# A nanobody against a Burkholderiales stress responsive protein

Let's begin with a nanobody of 115 residues and the way it sits on its target, a stress responsive protein from Burkholderiales.

Here is the starting design: QLQLVESGGGLVQAGGSMRLSCAASRNVEYEIVGWHRQAPGKQRELVAKIIGDIKFYADSVKGRFTISRDNTKNTVYLQMNSLKVEDTAVYYCAANKNPWTPAYWGQGTQVTVSS

And here is the target: MLRHIVMWTLKRPEDAPKVKALLDSCKGLVPGMYEFDVGIKTEGLEANCDVVLVSTFETKDALAAYIPHPHHQGVVAQIREMAATRHVVDFNV

This is the structural model for those sequences.
Amino acid sequence: MLRHIVMWTLKRPEDAPKVKALLDSCKGLVPGMYEFDVGIKTEGLEANCDVVLVSTFETKDALAAYIPHPHHQGVVAQIREMAATRHVVDFNV
Amino acid sequence: QLQLVESGGGLVQAGGSMRLSCAASRNVEYEIVGWHRQAPGKQRELVAKIIGDIKFYADSVKGRFTISRDNTKNTVYLQMNSLKVEDTAVYYCAANKNPWTPAYWGQGTQVTVSS
């Protein structure tokens, strides 16, 4: 199984709920997606990013189907306008 | 809970225009709201969907239909132009937060395009 984790800092931190809603709309977009959880930093806890995606795909092929999906690409385009930084790691679990 | 009520359907001549409305019981700006249609003897198909400012159209309606949303009225519209007889169907509004969650469906509105 493949874990896909992405963290963003936003140009405007108040946009975090909007980014979360757009990312949440991608839950179940392709076969082989098992976990797809989007978090916003919890008030009172230390954080150096605003939004995190923690997702799990069955295979590299499932992730490869997700990346170019037209719905996902529309979401990526909108998030790109709101994001200041993006960090990503994919790893086997 | 979410309630969806479609309106605006009816009889129209080929080449005509019609606007469908989907009134939601709450704000749906960041939910996937879609128009689907089902013609007699056919499977229900997605026609258009909107979430935030992102819009998608089936190839069969691209350039003729426009989806839009008025957040002050919690209403999603489908503007249908250059209607064809093959657009005849029951049109359904549906909404969900993502493909994993079951959609809420309206009761449907009949659109009949006559030659």

Every structure and binding effect I describe comes from computation, and none has been measured. Numbering runs sequentially along each chain and follows no antibody scheme.

The nanobody lies across helical stretches of the target and a neighboring loop. From CDR1, Tyr30 rests on the target's Lys18, Ala21 and Leu22, and Ile32 on its Ser25 and His71. From CDR2, Lys49 forms a hydrogen bond with that histidine, while Ile54 and Phe56 lie along the target helix from Pro70 to Gln78. From CDR3, Asn98, Pro99 and Trp100 cover the target loop around Lys27 and Gly28.

Each step makes one mutation in the best design so far, which I call the template, and is judged against it.

## CDR1 and CDR3, on the helices and the loop

We start with I32T, which replaces the isoleucine lying against the target's Ser25 and His71. After this mutation, predicted affinity is far lower. The variant has no reliable placement on the target, so we cannot read its contacts. Threonine keeps the branching but is smaller and polar, which suggests that the site needs isoleucine's nonpolar bulk.

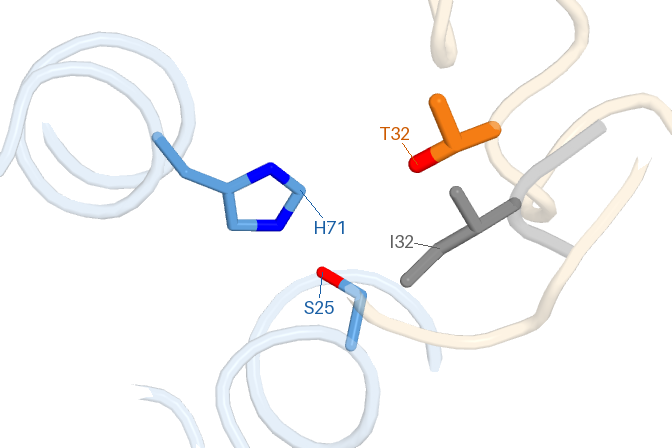
I32T is shown with the old side chain in gray, the new one in orange, and the target's Ser25 and His71 in blue. Only one of the repeated predictions is pictured each time, with dashes for its possible hydrogen bonds; the text follows the consensus of the predictions, so the two can differ.

Next is Y30L, where the tyrosine covers the target's Lys18, Ala21 and Leu22. The prediction is strongly unfavorable. Again the binding geometry is uncertain. Perhaps this template depends on the broad ring to cover that helix.

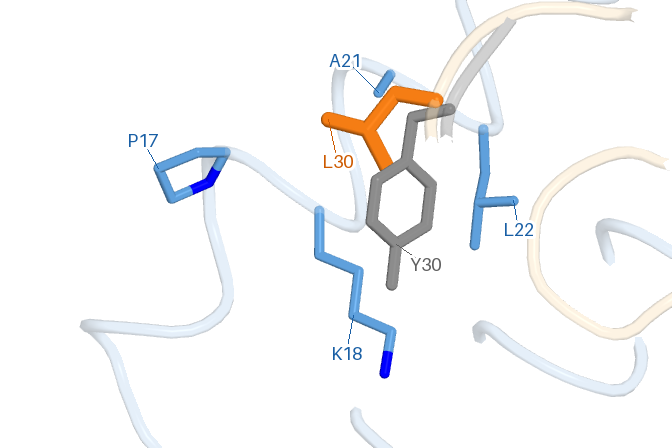
Y30L is laid onto the earlier design's pose, beside the target's Pro17, Lys18, Ala21 and Leu22.

In CDR3, P99T replaces a proline that sits on the target's Gly28 and Leu29. In computed affinity, this is a steep decline from the template. No trustworthy arrangement of the complex emerges. Proline restricts the backbone and offers a nonpolar ring, and threonine may sacrifice both advantages.

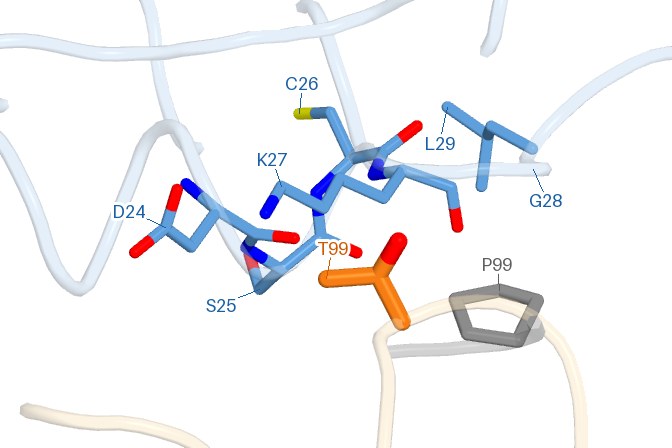
P99T is overlaid on the earlier design's pose, with the target's Asp24 through Leu29.

Now take I32L, which puts an isomer in place of the isoleucine touching the target's Ser25 and His71. After the swap, modelled affinity is much lower. Leucine only grazes His71, the binder's Lys49 loses its hydrogen bond to that histidine, and its Phe56 leaves the target's Pro70 and His71. Since leucine is similarly hydrophobic, I infer that shape matters here, and that a poor fit disturbs the neighbors.

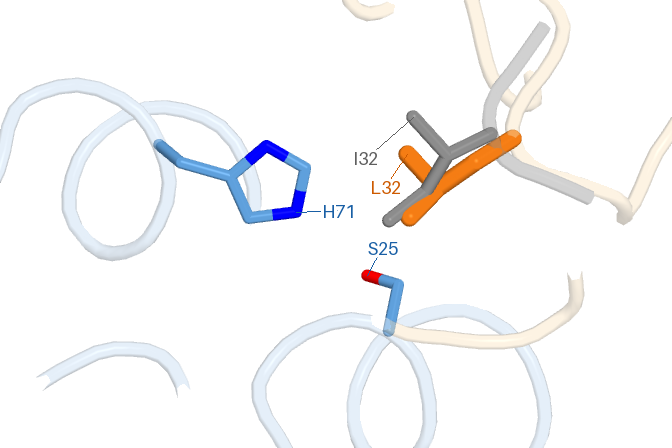
I32L appears beside the target's Ser25 and His71.

W100L replaces a tryptophan that reaches across the target's Lys27, Gly28, Met33, Tyr34 and Phe36. For predicted binding this is favorable, and the variant becomes our template. Leucine keeps Lys27 and Gly28 and gives up the rest, so the contacts alone do not explain the gain. Possibly the smaller side chain fits against the target loop with less strain.

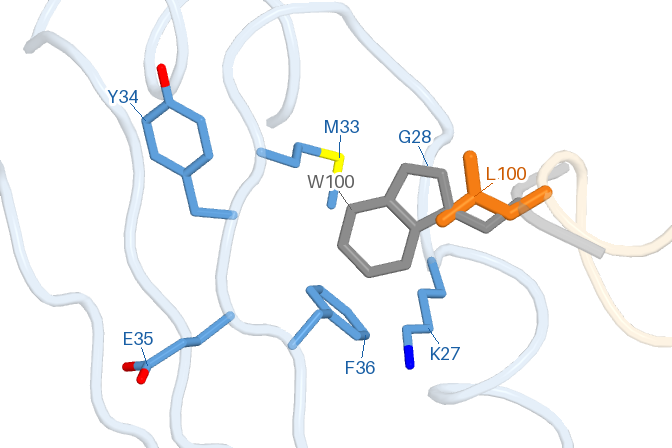
W100L is shown with the target's Lys27, Gly28 and Met33 through Phe36.

With Leu100 in place, we revisit I32L, the isoleucine still meeting the target's Ser25 and His71. The computed affinity marks a decline from the template. Leucine again only brushes His71, and this time the binder's Pro99 comes away from the target's Gly28 and Leu29. A different neighbor suffers, which suggests that position 32 helps set how the whole nanobody sits.

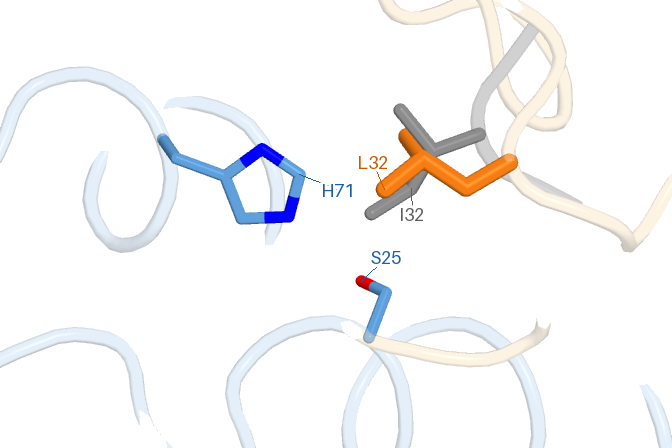
I32L is drawn in the Leu100 design, with the target's Ser25 and His71.

## CDR2 and CDR1, across the helices

G52V adds a side chain in CDR2, where glycine has no lasting contact with the target. After this mutation, predicted affinity is higher, and we carry Val52 forward with Leu100. The valine settles on the target's Lys18 and Leu22, probably covering exposed nonpolar surface. Remember that lysine has a hydrocarbon stem beneath its charge.

The neighbors adjust too. The binder's Tyr30 trades the target's Leu22 for Pro17, and its Ile54 picks up Leu22. Meanwhile, its Ile32 and Phe56 lose the target's His71 and Pro70, respectively.

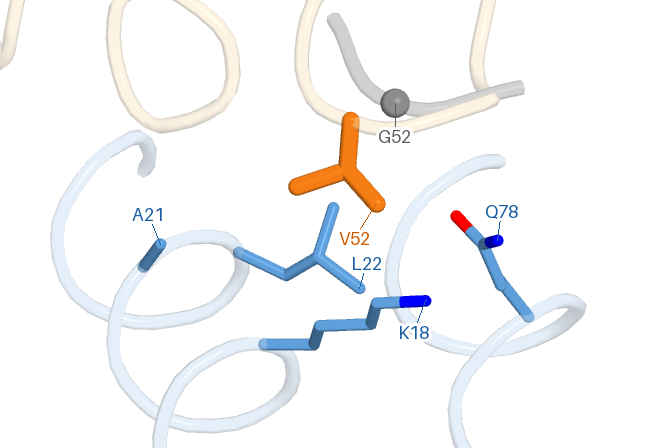
G52V is shown among the target's Lys18, Ala21, Leu22 and Gln78.

What about an aromatic ring at position 32? I32F replaces an isoleucine that now rests only on the target's Ser25. The modelled effect is highly unfavorable. The nanobody cannot be placed with confidence, and a plausible reading is that the ring is too large for the space.

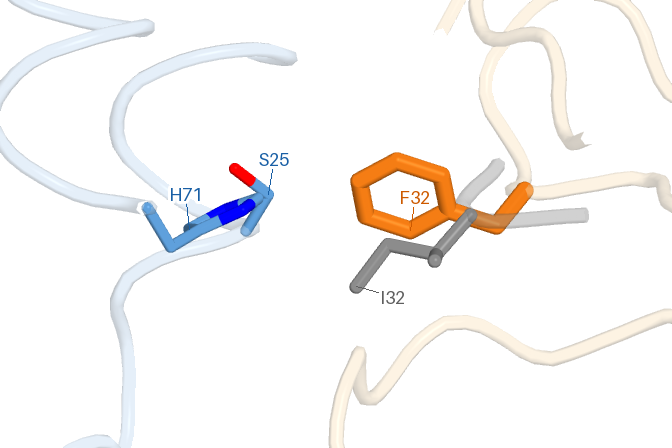
I32F appears with the target's Ser25 and His71.

I54L changes the branching of a residue that touches the target's Leu22, Gly74, Val75 and Gln78. In predicted affinity, this improves on the template, so Leu54 joins Val52 and Leu100. Leucine has exactly the same partners, so they offer no explanation by themselves. Its shape may simply fit better between the helices.

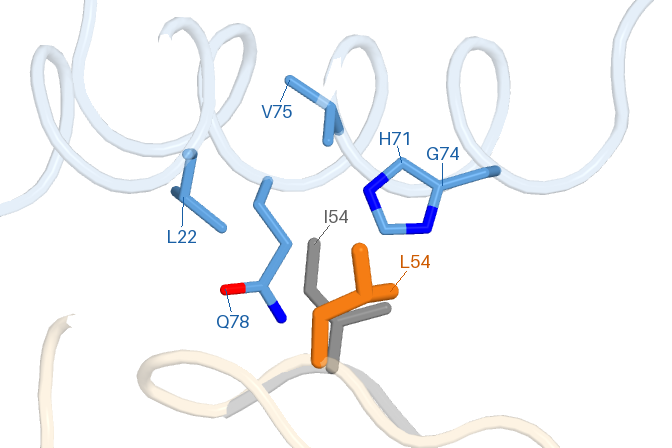
I54L is drawn with the target's Leu22, His71, Gly74, Val75 and Gln78.

We return to Y30L, with the tyrosine now lying on the target's Pro17, Lys18 and Ala21. After the mutation, expected affinity is about the same, and the template keeps Tyr30. Leucine holds the same partners, and the binder's Glu29 gains a salt bridge to the target's Lys18.

Recall how costly this mutation is in the starting design. With the binder's Val52 and Leu54 now covering the target's Leu22, the ring may matter less. The two templates differ at several positions, though, so we cannot credit any one of them.

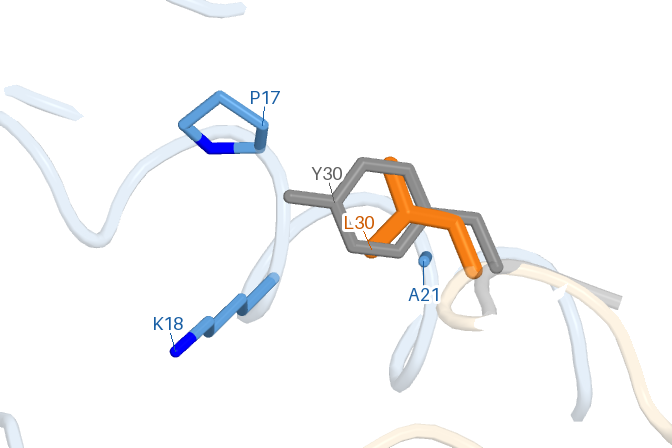
Y30L is shown against the target's Pro17, Lys18 and Ala21.

## Polar positions in CDR3 and CDR2

N98E puts a negative charge where asparagine nestles against the target's Ser25 and Lys27. For predicted binding, it is very unfavorable. Glutamate finds no stable partner, despite the nearby lysine. The binder's Pro99 gains the target's Ser25 and Lys27 but loses Gly28, and the binder's Leu100 loses Lys27. The longer side chain seems to shift CDR3 along the target.

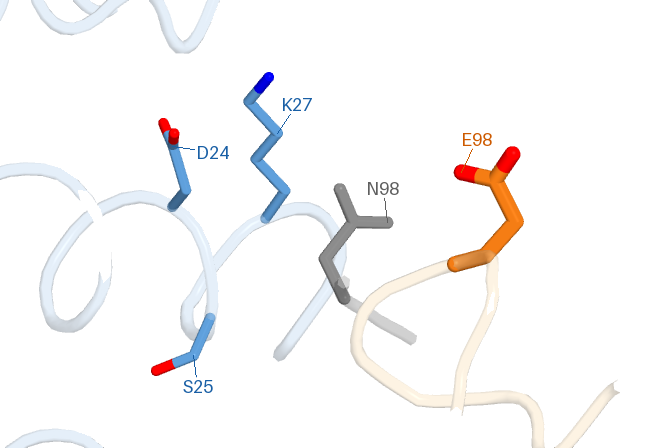
N98E appears beside the target's Asp24, Ser25 and Lys27.

In CDR2, D53E lengthens an aspartate that only skims the target's Gln78. Computed affinity shows no real departure from the template, so Asp53 stays. The variant makes a backbone hydrogen bond with Gln78. Such a bond may do little more than replace one to water, which would account for the lack of gain.

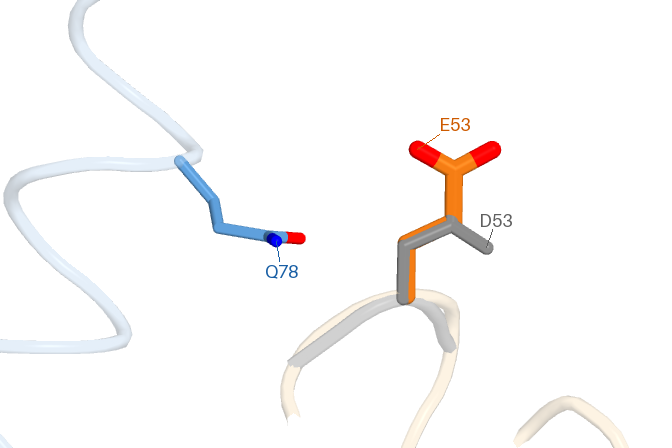
D53E is drawn with the target's Gln78.

N98K brings a positive charge to the asparagine's place beside the target's Ser25 and Lys27. After this change, predicted affinity is far lower. The new lysine makes no persistent contact. The binder's Pro99 exchanges the target's Gly28 for Ser25, and its Leu100 again leaves the target's Lys27. Because opposite charges cause similar shifts, repulsion alone is an unlikely explanation.

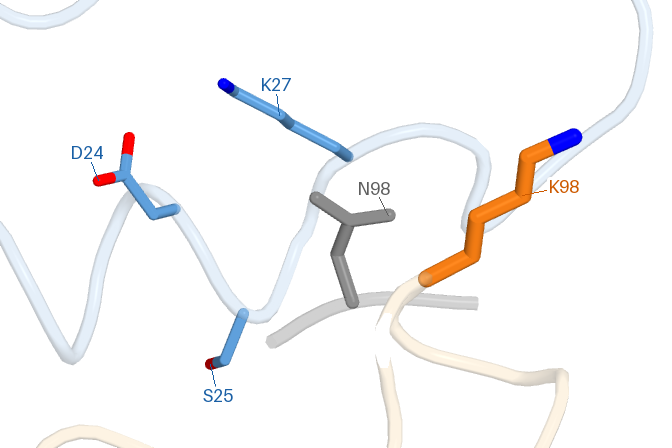
N98K is shown near the target's Asp24, Ser25 and Lys27.

N98R offers arginine, with its flat, hydrogen-bonding tip, where asparagine meets the target's Ser25 and Lys27. The prediction is sharply unfavorable. Arginine does touch Lys27, but the binder's Pro99 and Leu100 change their contacts just as they do with lysine. Glutamate, lysine and arginine are all longer than asparagine and all charged, so the site probably prefers something compact and neutral, although we cannot separate size from charge.

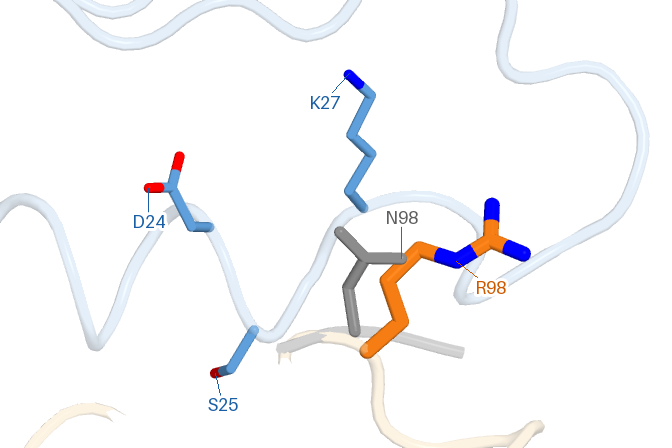
N98R is drawn alongside the target's Asp24, Ser25 and Lys27.

## Between the target's helices

L54H places a polar ring where leucine spans the target's Leu22, Gly74, Val75 and Gln78. In modelled affinity, this is a decline from the template. Histidine retains Gly74 and Gln78 but loses Leu22 and Val75. Both isoleucine and leucine reach those hydrophobic partners, so lost nonpolar packing is the likely cost.

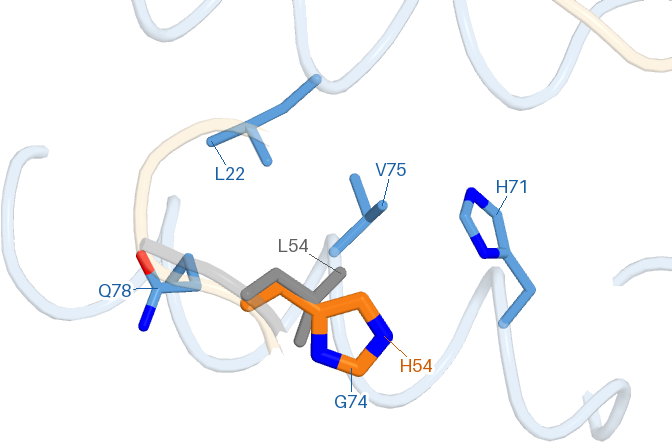
L54H appears among the target's Leu22, His71, Gly74, Val75 and Gln78.

I32H puts the same ring in place of the isoleucine resting on the target's Ser25. After this mutation, predicted affinity is much lower. The new histidine loses Ser25 and makes only glancing contact with the target's His71. Taken with threonine, leucine and phenylalanine, it suggests a site that needs isoleucine's size, branching and nonpolar character together.

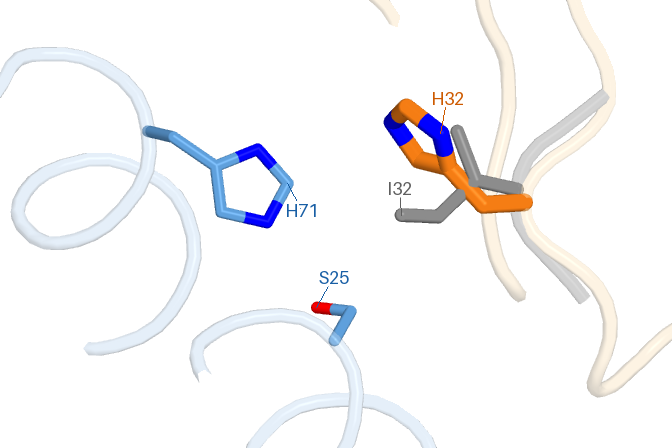
I32H is shown with the target's Ser25 and His71.

## The interface as a whole

The best design carries W100L, G52V and I54L. It is predicted to bind far better than the starting design, and its interface is modelled with confidence. In this complex the binder's Ile51 also touches the target's Leu22, and its Phe56 is back in contact with the target's Pro70.

Here is its sequence: QLQLVESGGGLVQAGGSMRLSCAASRNVEYEIVGWHRQAPGKQRELVAKIIVDLKFYADSVKGRFTISRDNTKNTVYLQMNSLKVEDTAVYYCAANKNPLTPAYWGQGTQVTVSS

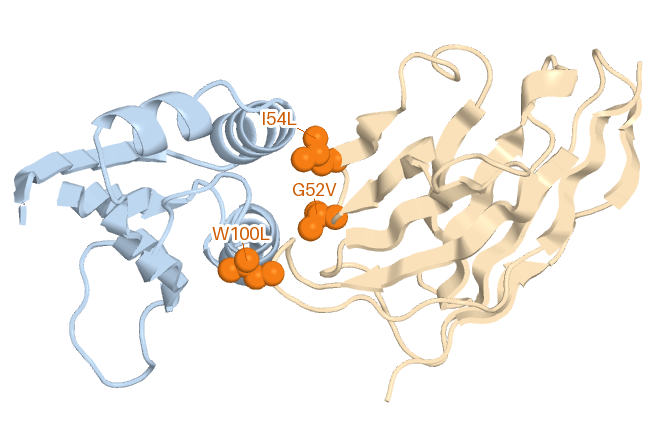
The whole final complex shows the target in pale blue and the binder in pale orange, with the side chains that differ from the start as orange spheres.

So what does this target want from a binder? On its helices, the predictions favor aliphatic side chains from CDR2: valine at position 52 over the target's Lys18 and Leu22, and leucine at 54 reaching its Leu22 and Val75. Tyrosine suits binder position 30, with leucine tolerated in the later template. Position 32 favors isoleucine over every alternative tried. The binder's Lys49 and Phe56 engage the target's His71, though no step tests them directly.

At the target loop, the predictions favor a binder with compact, neutral Asn98, rigid Pro99, and leucine in preference to tryptophan at 100. They argue against long charged side chains at 98, threonine at 99, a polar ring at 54, and changes of shape or polarity at 32. Throughout, they appear to reward a side chain's fit more than the extent of its contacts.